Researcher: The site to be covered is a helical surface where hydrophobic side chains and exposed glycines sit beside charged groups, so a binder has to bury the greasy parts without stranding a charge. The target is a cyclic-phosphate processing receiver domain-containing protein from Deinococcus.

Its sequence is: MSGWKLFVDDERDPAFLVHLRAAGERVDADGPWVVARTQSAAEALIRARGLPDVISFDHDYGPPECGDGHGLARWLVEQDLDGAVDLLQLRYQVHSRNPVGAANIRGVLDGYVAFKRRP

The starting minibinder is: METEAERAAARRRERRRIIREHVDRFFEEFSQAAKEGGGPLSEKEEDELFDRFFSELREALREID

Structure prediction before any mutation:
């Protein structure tokens, strides 16, 4: 347990998670949240601190140079394959309003972890 | 011509390049399959994509060791 949670979103703040929970979504809305506004910022935080207790993803980070949630998920898989992190320890959620993007992030990350667990 | 540290650094750079190349291709294939199917992949479809990804990655990484 790292004692911090990572919220990645180009515009919104973690208070958005309280809104989603109030609307019936099953999300962790409790802090302490550290905010990253781009894919690169999220990567830097994880490199510096290791994996947080929770990553909360948005899919769309606005301009292309800011990256996206799919790119961050890809980067996490790369880090695991390189031995820099252990994605078996990953807890995450997707707070995106883009349901196709959210499903893609979940499909890849959940599938990757499930495949790693296979004997 | 070069030290063991320099050779090790070169291998790490090549390893990261190979990983990125295979991960990029895999994510594209995964996204395309989900898009064509109109939703989440079946367990069988996922297994097939992951099996190919890991097989190809292992083969590529073996060649630099």
């Amino acid at each position: 347990m790292s004692g911090w949670k990572l919220f990645v979103d180009d515009e919104r703040d973690p208070a958005f998670l309280v809104h989603l929970r109030a609307a019936g979504e099953r999300v962790d809305a409790d802090g302490p949240w550290v905010v990253a506004r781009t894919q690169s910022a999220a990567e830097a935080l994880i490199r510096a601190r290791g994996l947080p207790d929770v990553i909360s993803f948005d899919h769309d980070y606005g301009p292309p140079e800011c990256g996206d949630g799919h790119g961050l998920a890809r980067w996490l898989v790369e880090q695991d394959l390189d031995g820099a992190v252990d994605l078996l320890q990953l807890r995450y959620q997707v707070h995106s309003r883009n349901p196709v993007g959210a499903a893609n992030i979940r499909g890849v990350l959940d599938g990757y972890v499930a495949f790693k667990r296979r004997p | 011509m070069e030290t063991e540290a320099e050779r090790a650094a070169a291998r790490r750079r090549e390893r990261r390049r190979i990983i990125r190349e295979h991960v990029d291709r895999f994510f594209e294939e995964f996204s395309q399959a989900a898009k064509e199917g109109g939703g989440p992949l079946s367990e069988k479809e996922e297994d097939e994509l992951f099996d190919r990804f890991f097989s190809e990655l292992r083969e590529a990484l073996r060649e630099i060791d």

How do the two meet?

Modeller: Every structure and binding effect here is inferred by computation, not observed. The binder has 65 residues, so any higher number belongs to the target. Binder helix 1 runs from the target's L81 and D82 past V77 and H70 to G107 and V108. Helix 2 covers G111, Y112 and F115 and also reaches L81.

Researcher: Does G37E improve recognition of the target?

Modeller: No, predicted recognition is about the same. Position 37, in helix 1, makes no lasting target contact as glycine or glutamate, so the new charge has no partner. I19 loses its contact with the target's E78 at no evident cost. The starting design remains the running best.

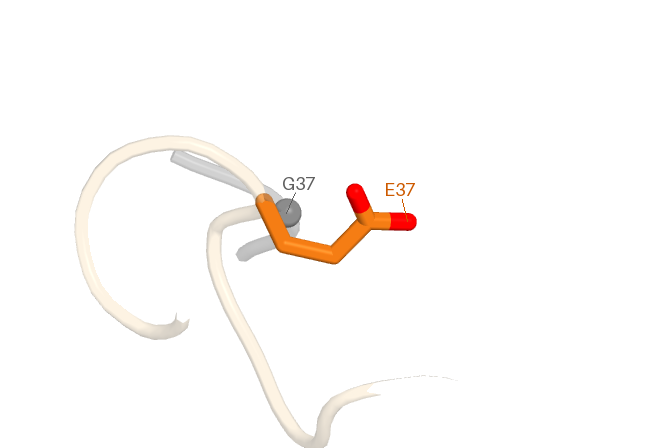
G37E, with no target residue near enough to draw; close-ups show old side chains in gray, new ones in orange and target residues in blue. Throughout, dashed lines are the polar contacts of just the one model drawn; the discussion ignores those that don't recur across predictions.

Researcher: Would you expect D24N+F54Y+L57K to loosen the binder's hold?

Modeller: Yes, the predicted hold is far looser, and the candidate has no reliable placement. In helix 1, D24 forms a salt bridge with the target's R74, which neutral asparagine cannot keep. In helix 2, F54 lies against Y112 and F115, and L57 against L81. Adding a hydroxyl and a charge to those hydrophobic contacts could also hurt, but the three effects cannot be separated.

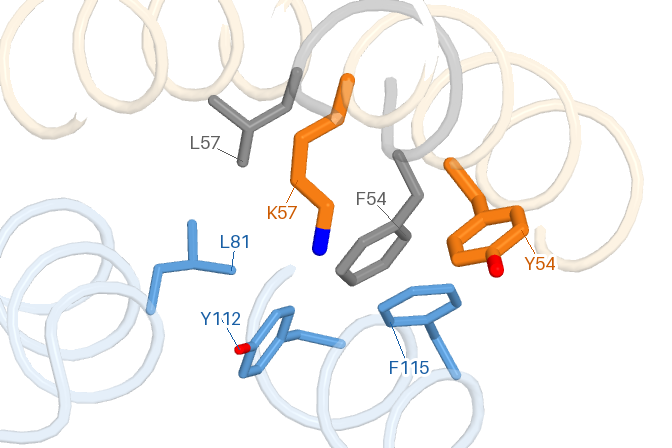
F54Y and L57K beside the target's L81, Y112 and F115.

Researcher: Is F54L bad news for binding?

Modeller: Yes, predicted binding is worse, and the pose becomes uncertain. Leucine is still hydrophobic, but it is smaller and lacks a flat ring. The target's Y112 and F115 seem to need more from this position than grease alone.

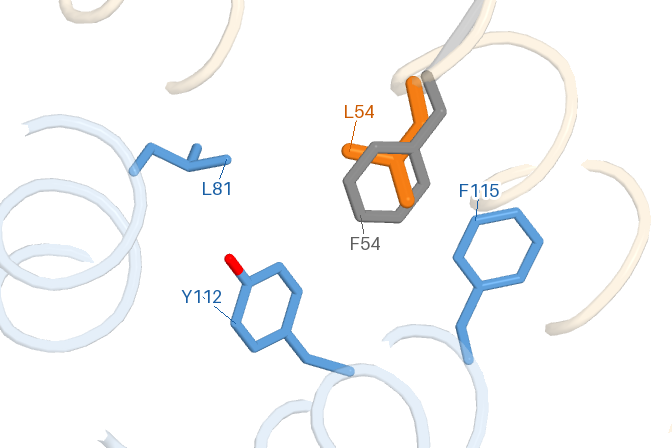
F54L beside the target's L81, Y112 and F115.

Researcher: Does A34V+I64V improve recognition?

Modeller: Yes, predicted recognition improves greatly. In helix 1, A34 only grazes the target's N104, whereas the larger valine rests against it. Along the same helix, V23 gains contact with V77, S31 meets H70, and F27 adds a backbone hydrogen bond to H70. Position 64, in helix 2, has no regular target contact either way. Better seating of helix 1 by V34 is plausible, though neither mutation is tested alone. Both enter the running best.

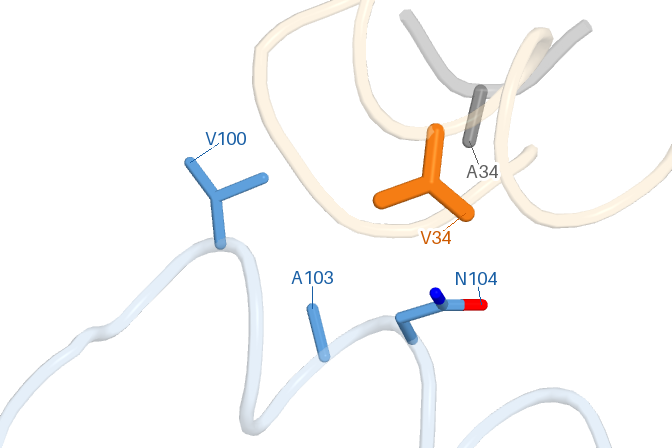
A34V beside the target's V100, A103 and N104.

Researcher: Would F26M+F27M+P40E loosen the hold?

Modeller: Yes, the modelled hold is much looser, with no dependable pose. F27, in helix 1, nestles among the target's H70, A73, R74, V77 and V108, while its neighbour F26 just brushes V108. Flexible methionines may fill that space poorly. The loop also trades P40, a rigid residue touching A103, for a charged one, so the blame is shared or unknown.

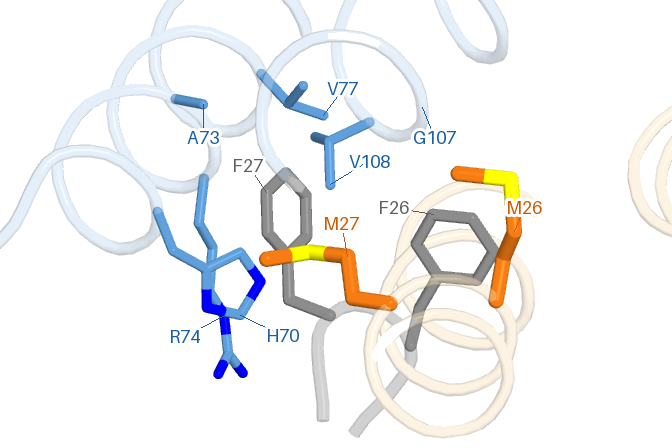
F27M and F26M with the target's H70, A73, R74, V77, G107 and V108.

Researcher: Is E46N bad news for binding?

Modeller: No, it is predicted to be good news. Both side chains, in helix 2, only skim the target's G107 and G111, though F30 now also reaches N104. The contacts explain little. Perhaps a shorter, neutral amide is easier to accommodate beside glycines, which offer no countercharge. N46 joins the running best.

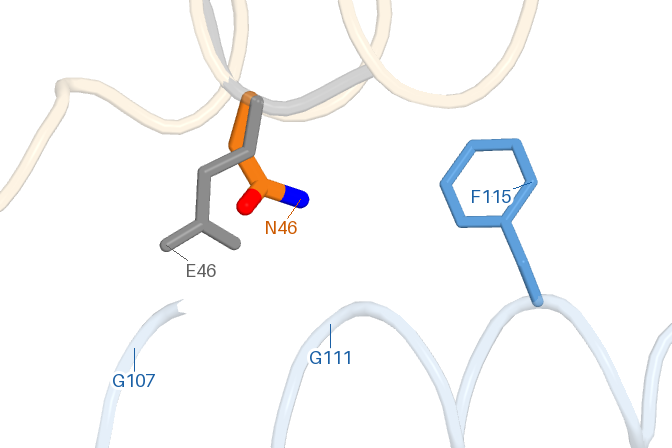
E46N near the target's G107, G111 and F115.

Researcher: Does E4P+F30N+F50M improve recognition?

Modeller: No, computed recognition is essentially unchanged. Position 4, early in helix 1, stays clear of the target. Further along, F30 covers N104, G107 and V108, while asparagine keeps only V108. In helix 2, F50 spans V108, G111, Y112 and F115, and methionine keeps the two aromatic partners. New contacts from R15 to D82, and from I19 to E78 and D82, may offset these and other losses. The running best stands.

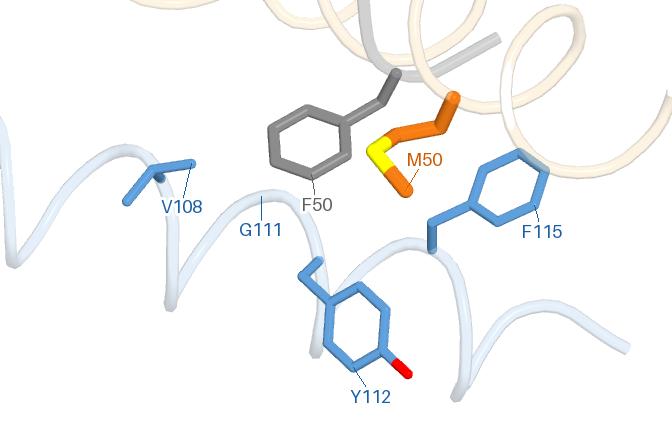
F50M beside the target's V108, G111, Y112 and F115.

Researcher: Would you expect I19F+P40R+F50L to loosen the hold?

Modeller: Yes, by a wide margin in the prediction, and no trustworthy pose emerges. A ring replacing I19 in helix 1 may crowd the target's L81. Arginine removes the loop's proline beside A103, and branched leucine may follow F50's broad contact surface less well than methionine does. Any of them could be responsible.

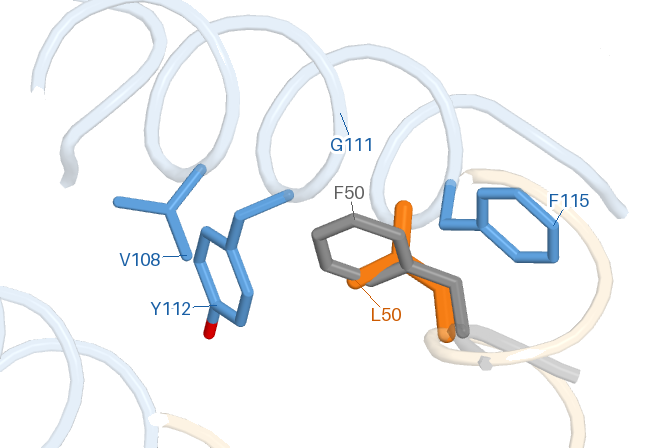
F50L, with the variant laid onto the earlier design's pose, beside the target's V108, G111, Y112 and F115.

Researcher: Is N46D+F50Y+F54Y bad news?

Modeller: Yes, very bad news for predicted binding. D46 restores a negative charge and loses the light touch on the target's glycines. Y50 gains a hydrogen bond to the backbone of Y112 but gives up V108, and Y54 keeps F115 but loses Y112. In helix 1, V23 leaves V77 and F30 leaves N104. One new hydrogen bond apparently cannot pay for the charge and the poorer packing together.

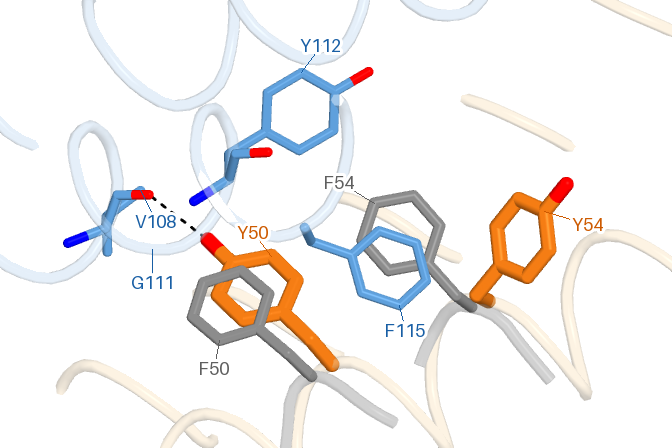
F50Y and F54Y with the target's V108, G111, Y112 and F115.

Researcher: Does F30Y+V34A+F54R improve recognition?

Modeller: No, predicted recognition worsens. Y30 hydrogen-bonds to the backbone of the target's G107 and stays against G107 and V108, but leaves N104. A34 also retreats to the faintest contact with N104. R54 keeps F115, loses Y112 and brings a positive charge near the target's R118. Repulsion and lost packing are likely costs, and the tyrosine's own effect is hidden among them.

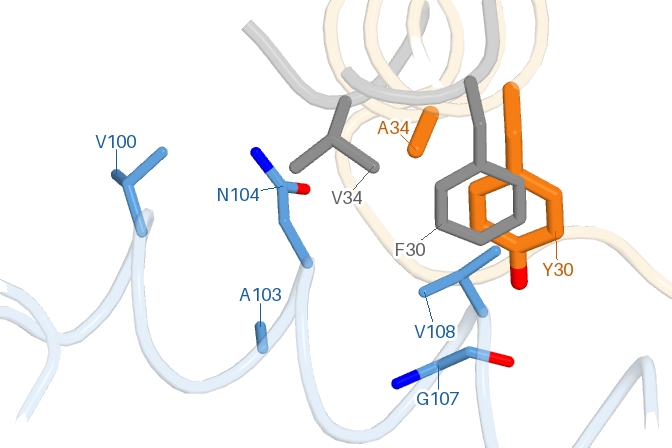
F30Y and V34A with the target's V100, A103, N104, G107 and V108.

Researcher: Would F26I+F27L+F30A loosen the hold?

Modeller: Yes, it is predicted to loosen sharply, leaving the binder's position unresolved. Helix 1 loses three rings at once: F26 at the edge of the target's V108, F27 between H70 and V108, and F30 over N104, G107 and V108. The smaller replacements probably leave too much of that surface uncovered.

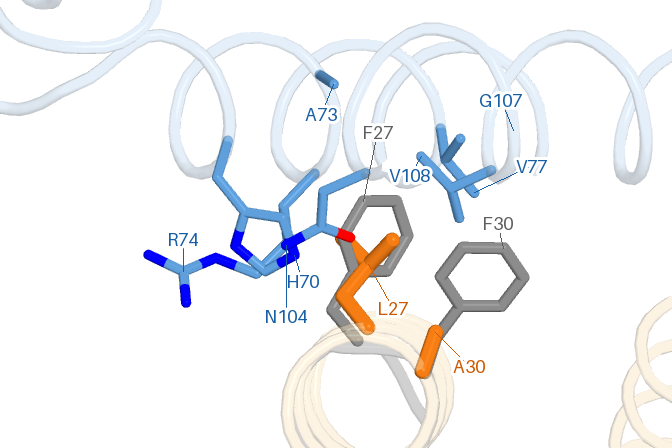
F27L and F30A, with the variant laid onto the earlier design's pose, near the target's H70, A73, R74, V77, N104, G107 and V108.

Researcher: Is F30Y+S42P+D51E bad news for binding?

Modeller: No, the prediction is good news. Y30 again trades N104 for a hydrogen bond to the backbone of the target's G107, which has no side chain to shield it. In helix 2, E51 keeps the F115 contact of D51 and, being a carbon longer, forms a salt bridge with R118. D47 also gains F115. Position 42 makes no consistent target contact, though proline may stiffen its loop. No mutation can be credited alone, and all three pass into the running best.

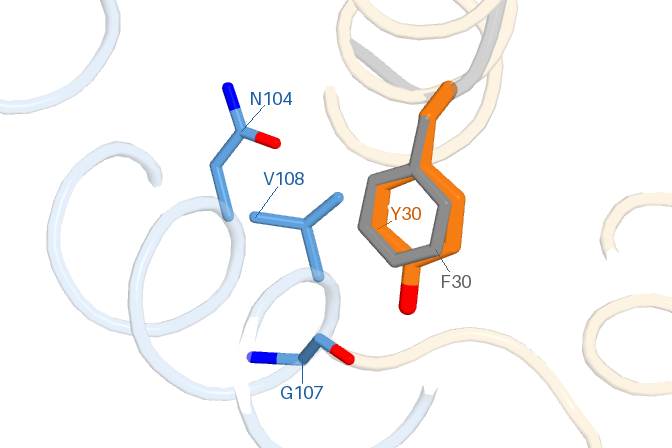
F30Y beside the target's N104, G107 and V108.

Researcher: Does F27V+D47N+F54K improve recognition?

Modeller: No, modelled recognition is far worse, and the binder shifts. V27 abandons the target's H70, A73, R74 and V77, lying instead against N104, G107 and V108. N47 lets go of F115, and K54 exchanges Y112 for A114 while keeping F115. I19 moves from L81 to Y112. The two lost rings may be what holds the helices in register.

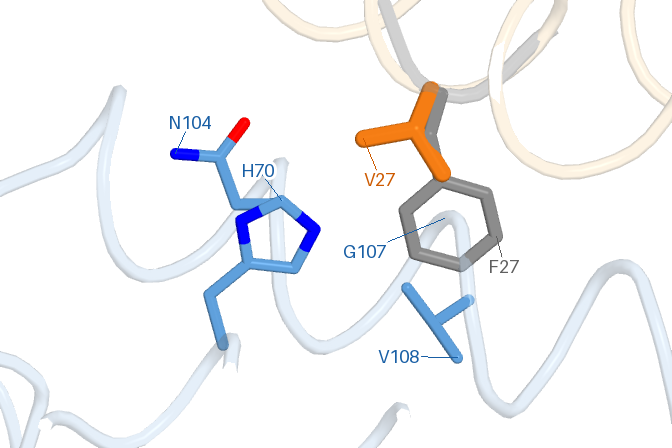
F27V, with the old binder laid onto the new pose, near the target's H70, N104, G107 and V108.

Researcher: Would you expect V23L to loosen the hold?

Modeller: Yes, the predicted hold loosens. In helix 1, V23 fits against the target's R74, V77 and E78. Leucine keeps the last two but swaps R74 for L81. Even with a salt bridge gained between R20 and E78, the candidate falls behind, which suggests that compact valine fits this spot better.

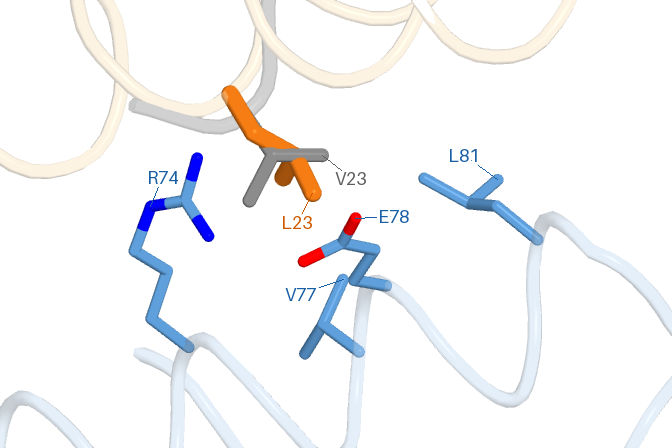
V23L with the target's R74, V77, E78 and L81.

Researcher: Is F27L+N46Q bad news?

Modeller: Yes, predicted binding is far worse, with no credible pose. Leucine probably cannot span the target's surface from H70 to V108 as the F27 ring does. Glutamine keeps the amide at position 46 but lengthens it beside G107 and G111, which may add to the damage.

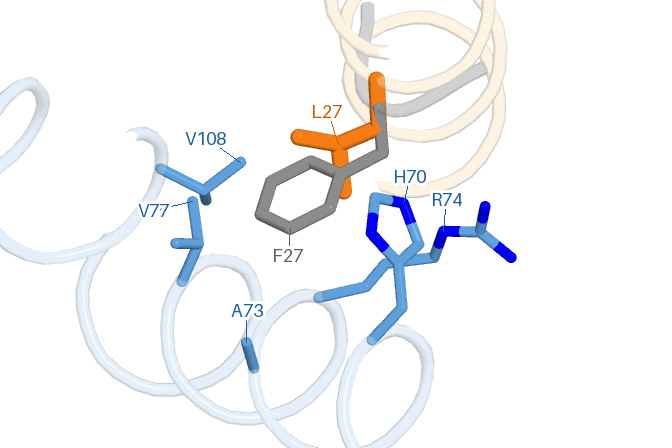
F27L with the target's H70, A73, R74, V77 and V108.

Researcher: Does R15W+F27Q+N46S improve recognition?

Modeller: No, it falls steeply in the prediction, and the binder finds no settled position. Tryptophan displaces the helix 1 arginine that hydrogen-bonds to the backbone of the target's L81. Glutamine puts a polar group where F27 meets A73, V77 and V108, and serine shortens the lightly engaged N46. I suspect position 27 most, since every candidate altering it fares much worse, although it never changes alone.

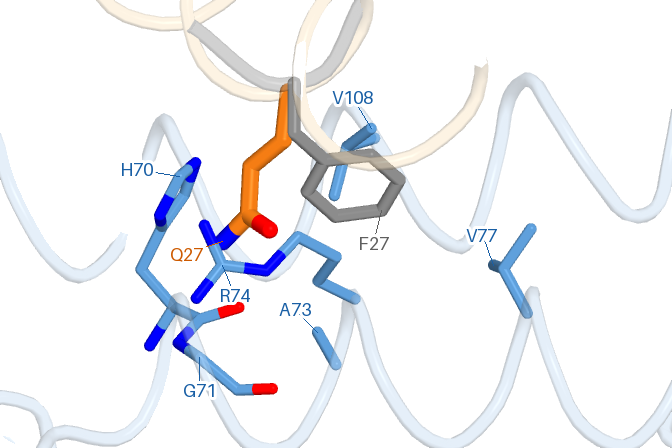
F27Q, with the variant laid onto the earlier design's pose, near the target's H70, G71, A73, R74, V77 and V108.

Researcher: Would F50Q loosen the hold?

Modeller: Yes, the computed hold is far looser, and the pose moves. Where F50 covers the target's V108, G111, Y112 and F115, glutamine merely brushes G107 and G111. V23 loses R74 and E78, and F27 loses its hydrogen bond to H70. Methionine, of similar length, is tolerated here in an earlier combination, so polarity is the likely problem.

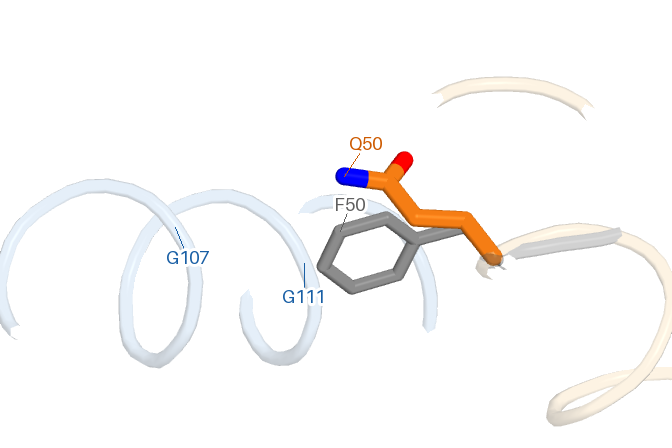
F50Q, with the old binder laid onto the new pose, near the target's G107 and G111.

Researcher: Which design is best overall?

Modeller: The one carrying F30Y+A34V+S42P+E46N+D51E+I64V. Its interface is modelled with confidence, and it is predicted to bind far better than the start.

Its sequence is: METEAERAAARRRERRRIIREHVDRFFEEYSQAVKEGGGPLPEKENDELFERFFSELREALREVD

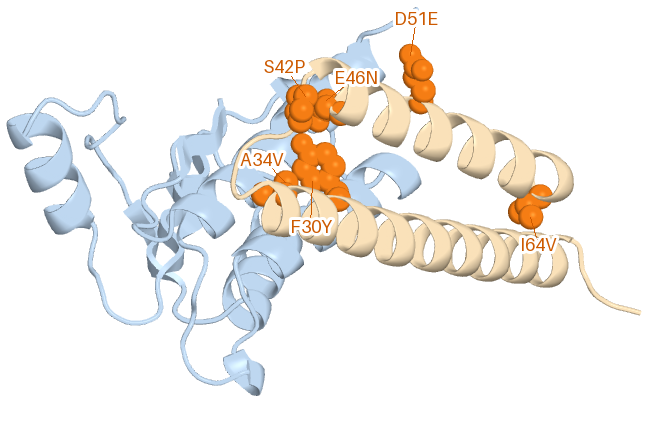
The final complex, with the target in pale blue, the binder in pale orange and side chains that differ from the start as orange spheres.

Researcher: What does this target want from a binder?

Modeller: The predictions favor a hydrophobic centre built on phenylalanines: F27 among the target's H70, A73, R74, V77 and V108, F50 across V108, G111, Y112 and F115, and F54 against Y112 and F115. Around them, they favor compact valine at 23 and a neutral asparagine at 46, with I19 and L57 retained against L81.

They also favor, though only in combinations, valine at 34 against N104, tyrosine at 30 bonding to the G107 backbone, and glutamate at 51 pairing with R118. The best design keeps the D24 salt bridge to R74 and the R15 hydrogen bond to the L81 backbone.

They argue against leucine at 23 or 54 and glutamine at 50. With less certainty, they discourage replacing F27, or putting a negative charge at 46 or a positive one at 54. An extra hydrogen bond or salt bridge is not expected to rescue a candidate whose centre fits less well.